A phenylalanine in a surface loop, next to a run of alanine, glycine and alanine, was the most distinctive residue of this site on the SnoaL-like domain-containing protein from Lasiodiplodia theobromae. The starting design against it was a 78-residue minibinder. All structures here were computed, and every effect on binding came from calculation rather than experiment.

Target sequence: MLILSSTILYALTSFLPLTAGIATPELAETPTSKYNLNSHCPPRTATIEEQRAAFANFTNLIYTPGGNVTEAYLTYVAEDYIQHNPNTLSGRQNSIDAVQAVIDAGATFEVINTAFEDDWGYAFLRVNFAGAAQPTAVVDILRMNGSCIVEHWDVMQERPANATNPIAM

Starting binder: DKDDPNKIKKFHVKIWVFYKDLNSDDNKAKSKVINFYVNATDSDLEKIIQKKLEKLKKKFEGKYEIVLVFVFVTQLID

Backbone model:
């Protein structure tokens, strides 16, 4: 039996994200300003080497166990972040919520390779969803405007259980 | 056979659902997976998946907040 695999990601009607963006007045104990002290956004002029460092730092915070997802996005990503993943709406908070949910549910990441060129960063990884018998290959694609990550795409494919190639994905 | 829009094909569908319990103090998301096989045209497959997702959304209403859903489709050739 020959098994052909194709992965189709469907865009769902948006579930109302937790975007209660009601700004509250600053209070004393854990002030919101702490999250924004070293923000790379809104965009400022940056060299390619500064961009490569920002991309590396962002991906390390997201893909390393124990990394702080909220800190990563608040530091490196634009508030009006443009999202092309069919299951996540645009806006930085929507991406924080989505990534945090995947991590909270027990997913782990194995970074295979990264590259950065001409304002575009690429992270090729395997995601191991909790309880899955097979990994999912993912390429995260990020566009920077100067210092700031402003736009995201991804592609995903789950490894077929009956893959002919023993080193598939 | 490959581009016939009316051809019945065999599919395996896996739906990953990430959700939070609306009545829990734990703010951590959980996951659920739904697996099924279906024989369908491409167009009917899309409708079947959409119907399953609507049913899930209705079942979760008032209990859980769905944060993210992934749908993986594999065509099987016998």
């Amino acid at each position: 039996m020959l098994i052909l695999s194709s992965t189709i990601l469907y865009a769902l009607t948006s579930f109302l994200p937790l975007t209660a963006g009601i700004a509250t007045p600053e209070l004393a104990e854990t002030p919101t300003s702490k999250y924004n002290l070293n923000s790379h956004c809104p965009p400022r002029t940056a060299t390619i080497e500064e961009q490569r460092a920002a991309f590396a730092n962002f991906t390390n915070l997201i893909y390393t166990p124990g990394g702080n997802v909220t800190e990563a996005y608040l530091t490196y990503v634009a508030e009006d972040y443009i999202q092309h993943n069919p299951n996540t709406l645009s806006g930085r908070q929507n991406s924080i919520d989505a990534v945090q949910a995947v991590i909270d549910a027990g997913a782990t990441f194995e970074v295979i390779n990264t590259a950065f060129e001409d304002d575009w960063g690429y992270a090729f990884l395997r995601v191991n969803f909790a309880g899955a018998a097979q990994p999912t290959a993912v390429v995260d694609i990020l566009r920077m405007n100067g210092s700031c990550i402003v736009e995201h795409w991804d592609v995903m494919q789950e490894r077929p259980a009956n893959a002919t190639n023993p080193i598939a994905m | 056979d490959k581009d016939d829009p009316n051809k019945i094909k065999k599919f395996h569908v896996k739906i990953w659902v990430f959700y939070k319990d609306l009545n829990s103090d734990d703010n951590k998301a959980k996951s659920k997976v739904i697996n099924f096989y279906v024989n369908a045209t491409d167009s009917d497959l899309e409708k079947i998946i959409q119907k399953k997702l609507e049913k899930l959304k209705k079942k979760f209403e008032g209990k859980y907040e769905i944060v993210l859903v992934f749908v993986f489709v594999t065509q099987l050739i016998d």

In the starting model, the binder's first strand placed Trp16 against the target's Phe129 and Ala132, and Phe18 against Phe129 and the helical residues Ala101, Val102 and Ala105. Lys14 on that strand formed a salt bridge with the target's Glu158. The binder's third strand supplied Val67, Leu68, Phe70 and Phe72, while its helix and tail met the target's N-terminal segment.

When W16Y and V69I were introduced together, the complex was predicted to be tighter. The binder's Tyr16 kept the tryptophan's packing on the target's Phe129 and Ala132 and added a hydrogen bond to Glu158, a natural partner for a phenolic hydroxyl. On the third strand, Ile69 only grazed the target's Asn87, as valine had. The pose also shifted, bringing the binder's Val33 against the target's Gly131. The hydrogen bond was a plausible contributor, but neither change was tested alone. Both were carried forward as the running best.

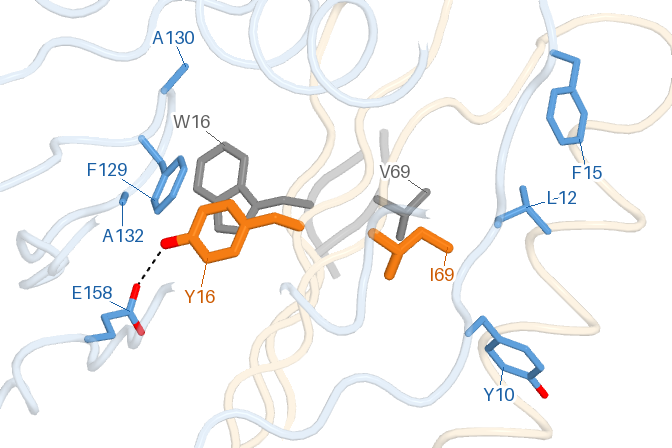
W16Y and V69I near the target's Phe129, Ala132, Glu158 and Tyr10, with old side chains gray, new ones orange and target residues blue. In every panel, a dashed line is a polar contact in that particular model; the text follows the consensus of the predictions, so the two can differ.

The variant with A29H and L68D was expected to keep about the affinity of the running best, though in a different pose. The binder's loop residue Ala29 had rested on the target's Ala101 and shared a backbone hydrogen bond with Ala105, while Leu68 had packed against Asn87 and Ala98. Now His29 hydrogen-bonded to the target's Asn68 and Glu71, and Asp68 bonded to the target's Asn38 while lying near the like charge of Glu71. With the binder placed differently, the result said little about either change at the original site. Neither was kept.

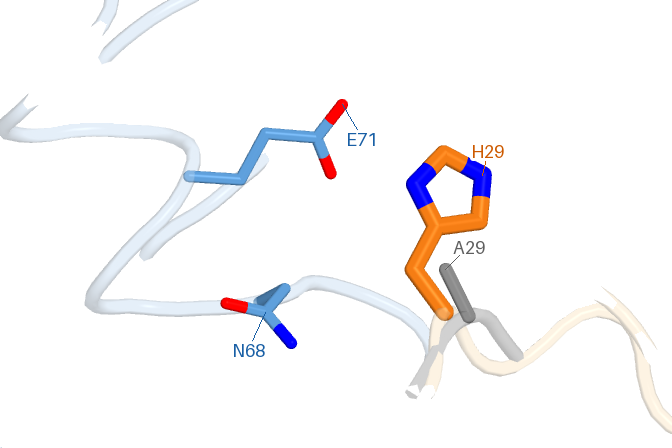
A29H near the target's Asn68 and Glu71, with the old binder superposed on the new pose.

The V33I variant's affinity was estimated to be higher than that of the running best. On the binder's second strand, Val33 had packed against the target's Gly131, and isoleucine reached Ala132 as well. Glycine and alanine leave a loop with little side-chain cover, so an extra methylene probably helped bury it. The accompanying shift in pose cost the binder's Leu68 its contact with Ala98, and Phe70 its contact with Asn87. V33I joined the running best.

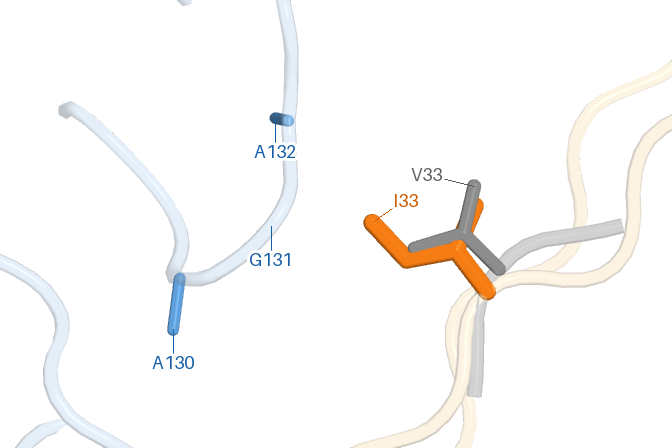
V33I beside the target's Ala130, Gly131 and Ala132.

With I33Y, the prediction was for a far looser binder. Where isoleucine had covered the target's Gly131 and Ala132, tyrosine merely brushed Gly131. The pose moved, and the binder's Phe70 regained the target's Asn87. Taken with valine and isoleucine, this suggested that the loop suited a compact branched side chain and could not seat a long, rigid ring. Ile33 stayed.

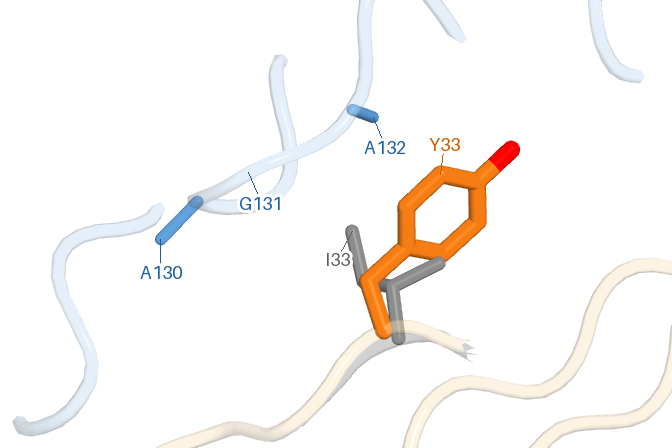
I33Y beside the target's Ala130, Gly131 and Ala132.

Predicted binding stayed about where it was with S31L. Ser31, on the binder's second strand, had lain at the fringe of the target's Ala105 and Ala130, and leucine added only a glancing touch on Phe129. In a shifted pose, the binder's Leu68 and Phe70 recovered Ala98 and Asn87, but Ile33 came off Gly131. These gains and losses may have cancelled, and serine was retained.

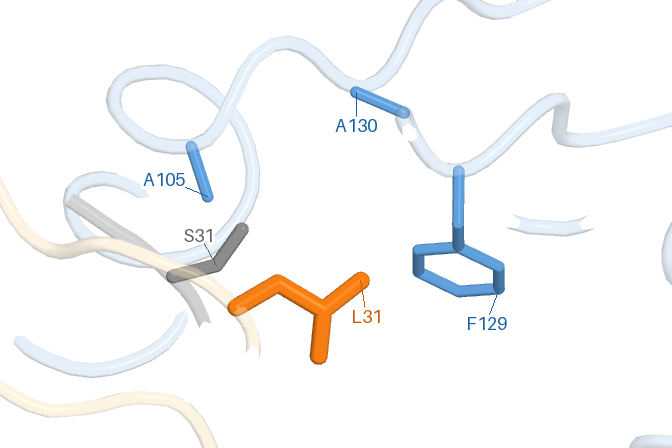
S31L near the target's Ala105, Phe129 and Ala130.

The complex formed with the binder bearing F70W was likely looser than with the running best. Phe70, on the third strand, had packed against the target's Phe129 and Met156. Tryptophan kept both and extended to Asn87 and Val102, and the binder's Leu68 regained Ala98. However, the binder's Phe18 lost Phe129, Val67 lost Ala101 and Phe72 lost Thr136. The larger ring seemed to win its contacts at its neighbours' expense, and it was dropped.

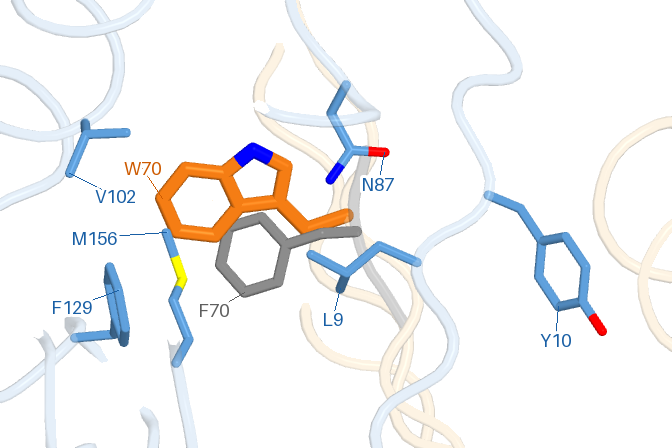
F70W among the target's Asn87, Val102, Phe129 and Met156.

When F18L was introduced, the modelled complex was far weaker. The binder's Phe18 had bridged the target's helix, at Ala101, Val102 and Ala105, and the loop at Phe129. The leucine variant could not be placed reliably, so it had no contacts to compare. Leucine is hydrophobic too, which suggested that the reach and flat face of the ring mattered here. Phe18 remained.

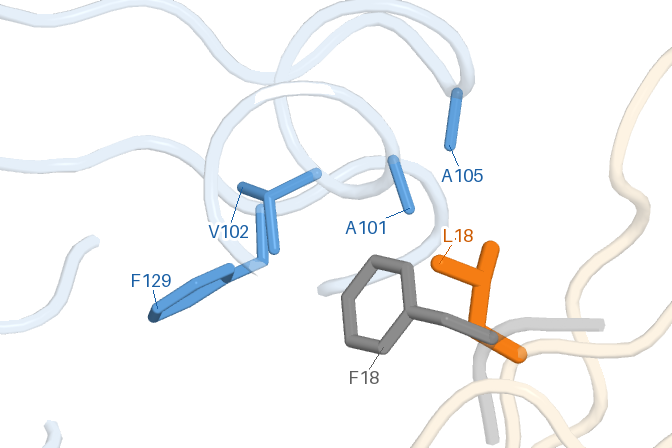
F18L with the target's Ala101, Val102, Ala105 and Phe129.

The V67L variant was predicted to lose affinity. Valine and leucine at this third-strand position both packed against the target's Ala101. Elsewhere the binder gained a backbone hydrogen bond from Ala29 to Ala105, and packing of Leu68 on Ala98 and Phe70 on Asn87, so the contacts did not explain the loss. Valine's stronger preference for strands may have played a part. The change was set aside.

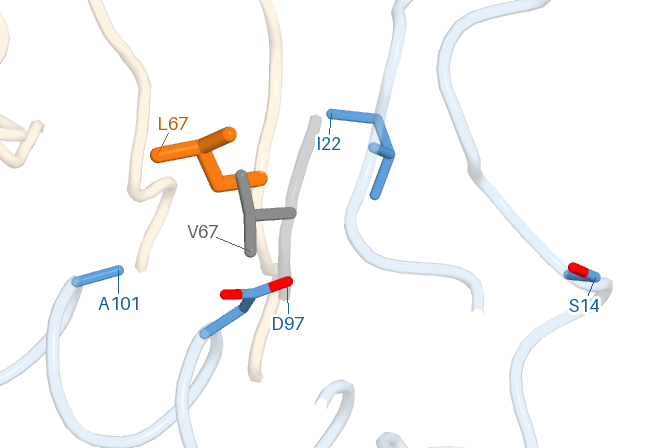
V67L near the target's Asp97 and Ala101.

For N35R, affinity was estimated to be higher than that of the running best. Asn35, on the binder's second strand, had made no lasting contact, whereas arginine hydrogen-bonded to the backbone of the target's Gly131. Its length probably let it deliver a donor group to a carbonyl beyond asparagine's reach. N35R was carried forward.

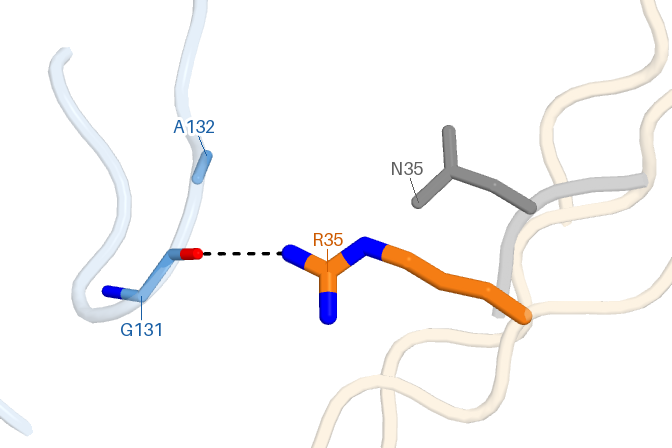
N35R near the target's Gly131 and Ala132.

S31L, made on the binder that now carried Arg35, came out as likely looser than the running best. In place of serine's faint contacts with the target's Ala105 and Ala130, leucine packed against Phe129. The pose shifted, the binder's Ala29 gained a backbone hydrogen bond to Ala105, and Val67 lost the target's Asp97. In neither background had leucine helped, perhaps because making room for it moved the rest of the sheet. Ser31 stayed.

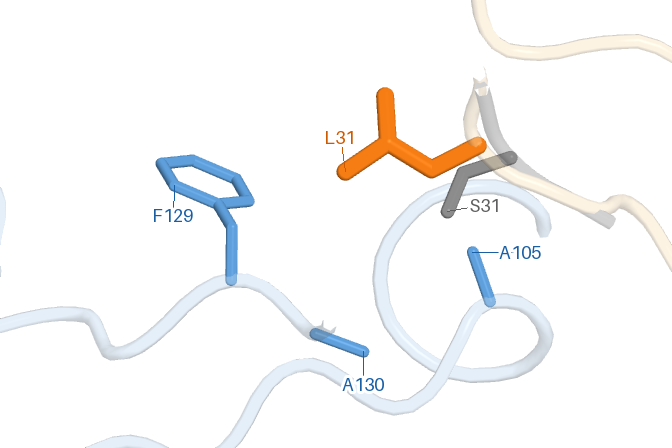
S31L beside the target's Phe129, Ala105 and Ala130.

With K14S, computed binding held roughly steady. The binder's Lys14 had packed against the target's Glu158 and paired with its charge, while serine offered a hydrogen bond. Arg35 left Gly131 to take over the salt bridge, and Tyr16 packed against Glu158 too. Ala29 gained its backbone bond to the target's Ala105, and Val67 lost Asp97. The arginine's move may have compensated for the missing lysine. The change was not adopted.

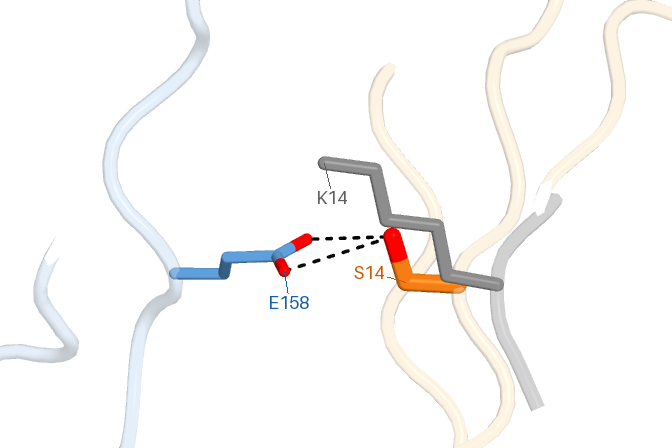
K14S next to the target's Glu158.

The complex with the binder bearing K30H was likely no different from that with the running best. Lysine and histidine at this second-strand position each just skimmed the target's Ala105, so little seemed to depend on the side chain. Lys30 was kept.

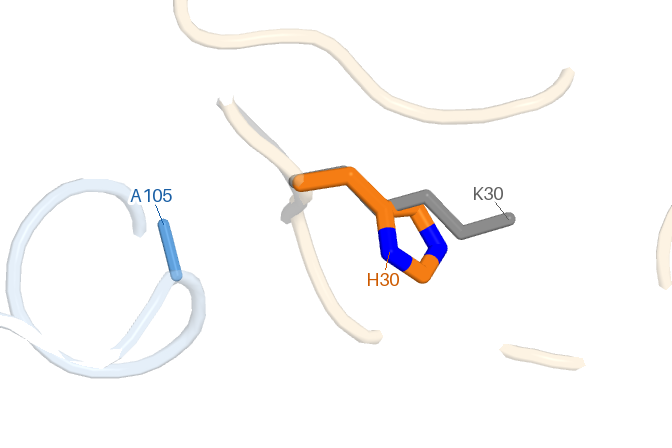
K30H near the target's Ala105.

When V38A was introduced, the predicted complex was about as tight as before. Neither residue, further along the binder's second strand, held a contact with the target, which probably explained why trimming it mattered little. Val38 was left in place.

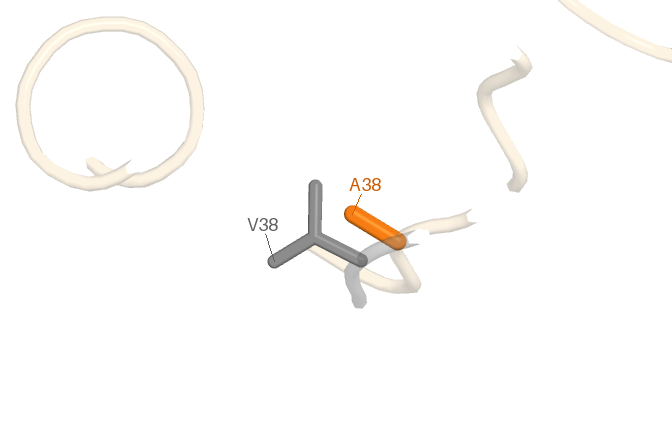
V38A, with no target residue close enough to be drawn.

The Y16S variant was expected to lose a great deal of affinity. The binder's Tyr16 had packed against the target's Phe129 and Ala132 and hydrogen-bonded to Glu158, but with serine no dependable pose emerged. Tryptophan and tyrosine had both supported the interface, so the ring appeared to be the essential part, and a hydroxyl on a short side chain could not replace it. Tyr16 stayed.

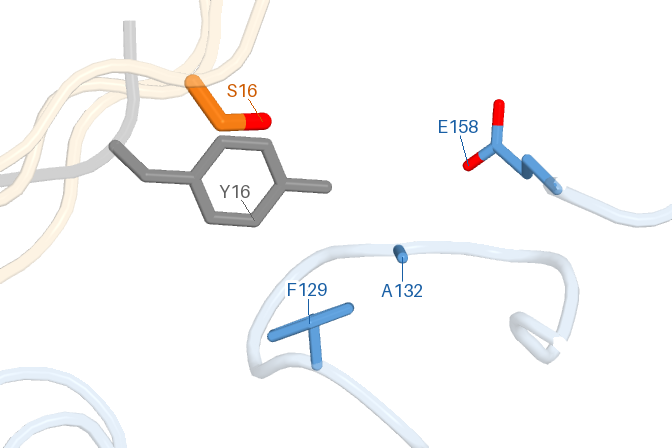
Y16S with the target's Phe129, Ala132 and Glu158.

With N39T and K57E together, affinity was estimated to be close to that of the running best. Position 39, on the binder's second strand, stayed clear of the target. In the binder's helix, Lys57 had held no contact, and glutamate only grazed the target's Thr19. Both positions appeared peripheral, and neither change was kept.

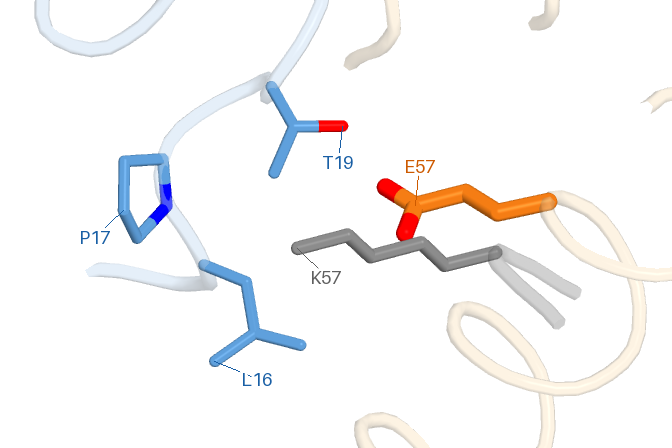
K57E near the target's Leu16, Pro17 and Thr19.

Combining S31L with K57E gave a binder predicted to be looser than the running best. Leu31 lightly touched the target's Phe129, as well as the Ala105 and Ala130 that serine had skirted, and position 57 made no stable contact before or after. The binder's Ala29 bonded to the backbone of Ala105, and Leu68 and Phe70 regained Ala98 and Asn87, but Ile33 lost Gly131. Since S31L alone had lowered predicted binding in this background, it was the likelier cause. Both changes were dropped.

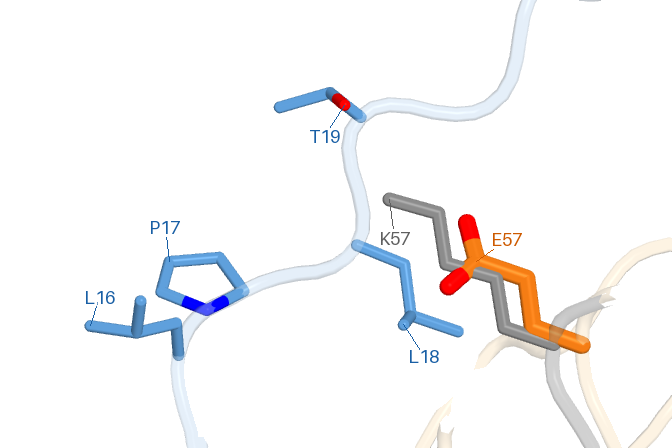
K57E near the target's Leu16, Pro17, Leu18 and Thr19.

The best design overall carried W16Y, V69I, V33I and N35R. Its predicted binding was far stronger than that of the start, and its interface was modelled with confidence.

Final binder: DKDDPNKIKKFHVKIYVFYKDLNSDDNKAKSKIIRFYVNATDSDLEKIIQKKLEKLKKKFEGKYEIVLIFVFVTQLID

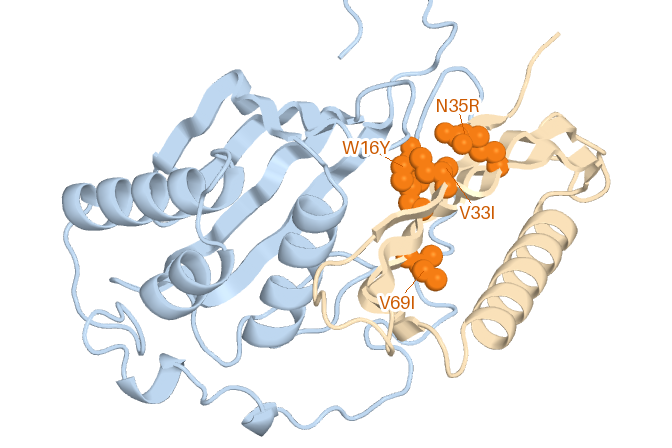
The whole final complex, with the target pale blue, the binder pale orange and the side chains that differ from the start as orange spheres.

For this target, the predictions favored aromatic side chains around its Phe129: tyrosine at binder position 16, which also reached Glu158, and phenylalanines at 18, against the Ala101 to Ala105 helix face, and at 70, against Met156. Along the target's Gly131 and Ala132, they favored a compact isoleucine at binder position 33 and an arginine at 35 that could bond to the backbone. Valine suited binder position 67, and the target's Glu158 kept a positive partner, from either Lys14 or Arg35. The changes tried at binder positions 30, 38 and 39 made little predicted difference. The models argued against giving up the rings at 16 or 18, and against adding bulk as Leu31, Tyr33, Leu67 or Trp70, even when it brought new contacts.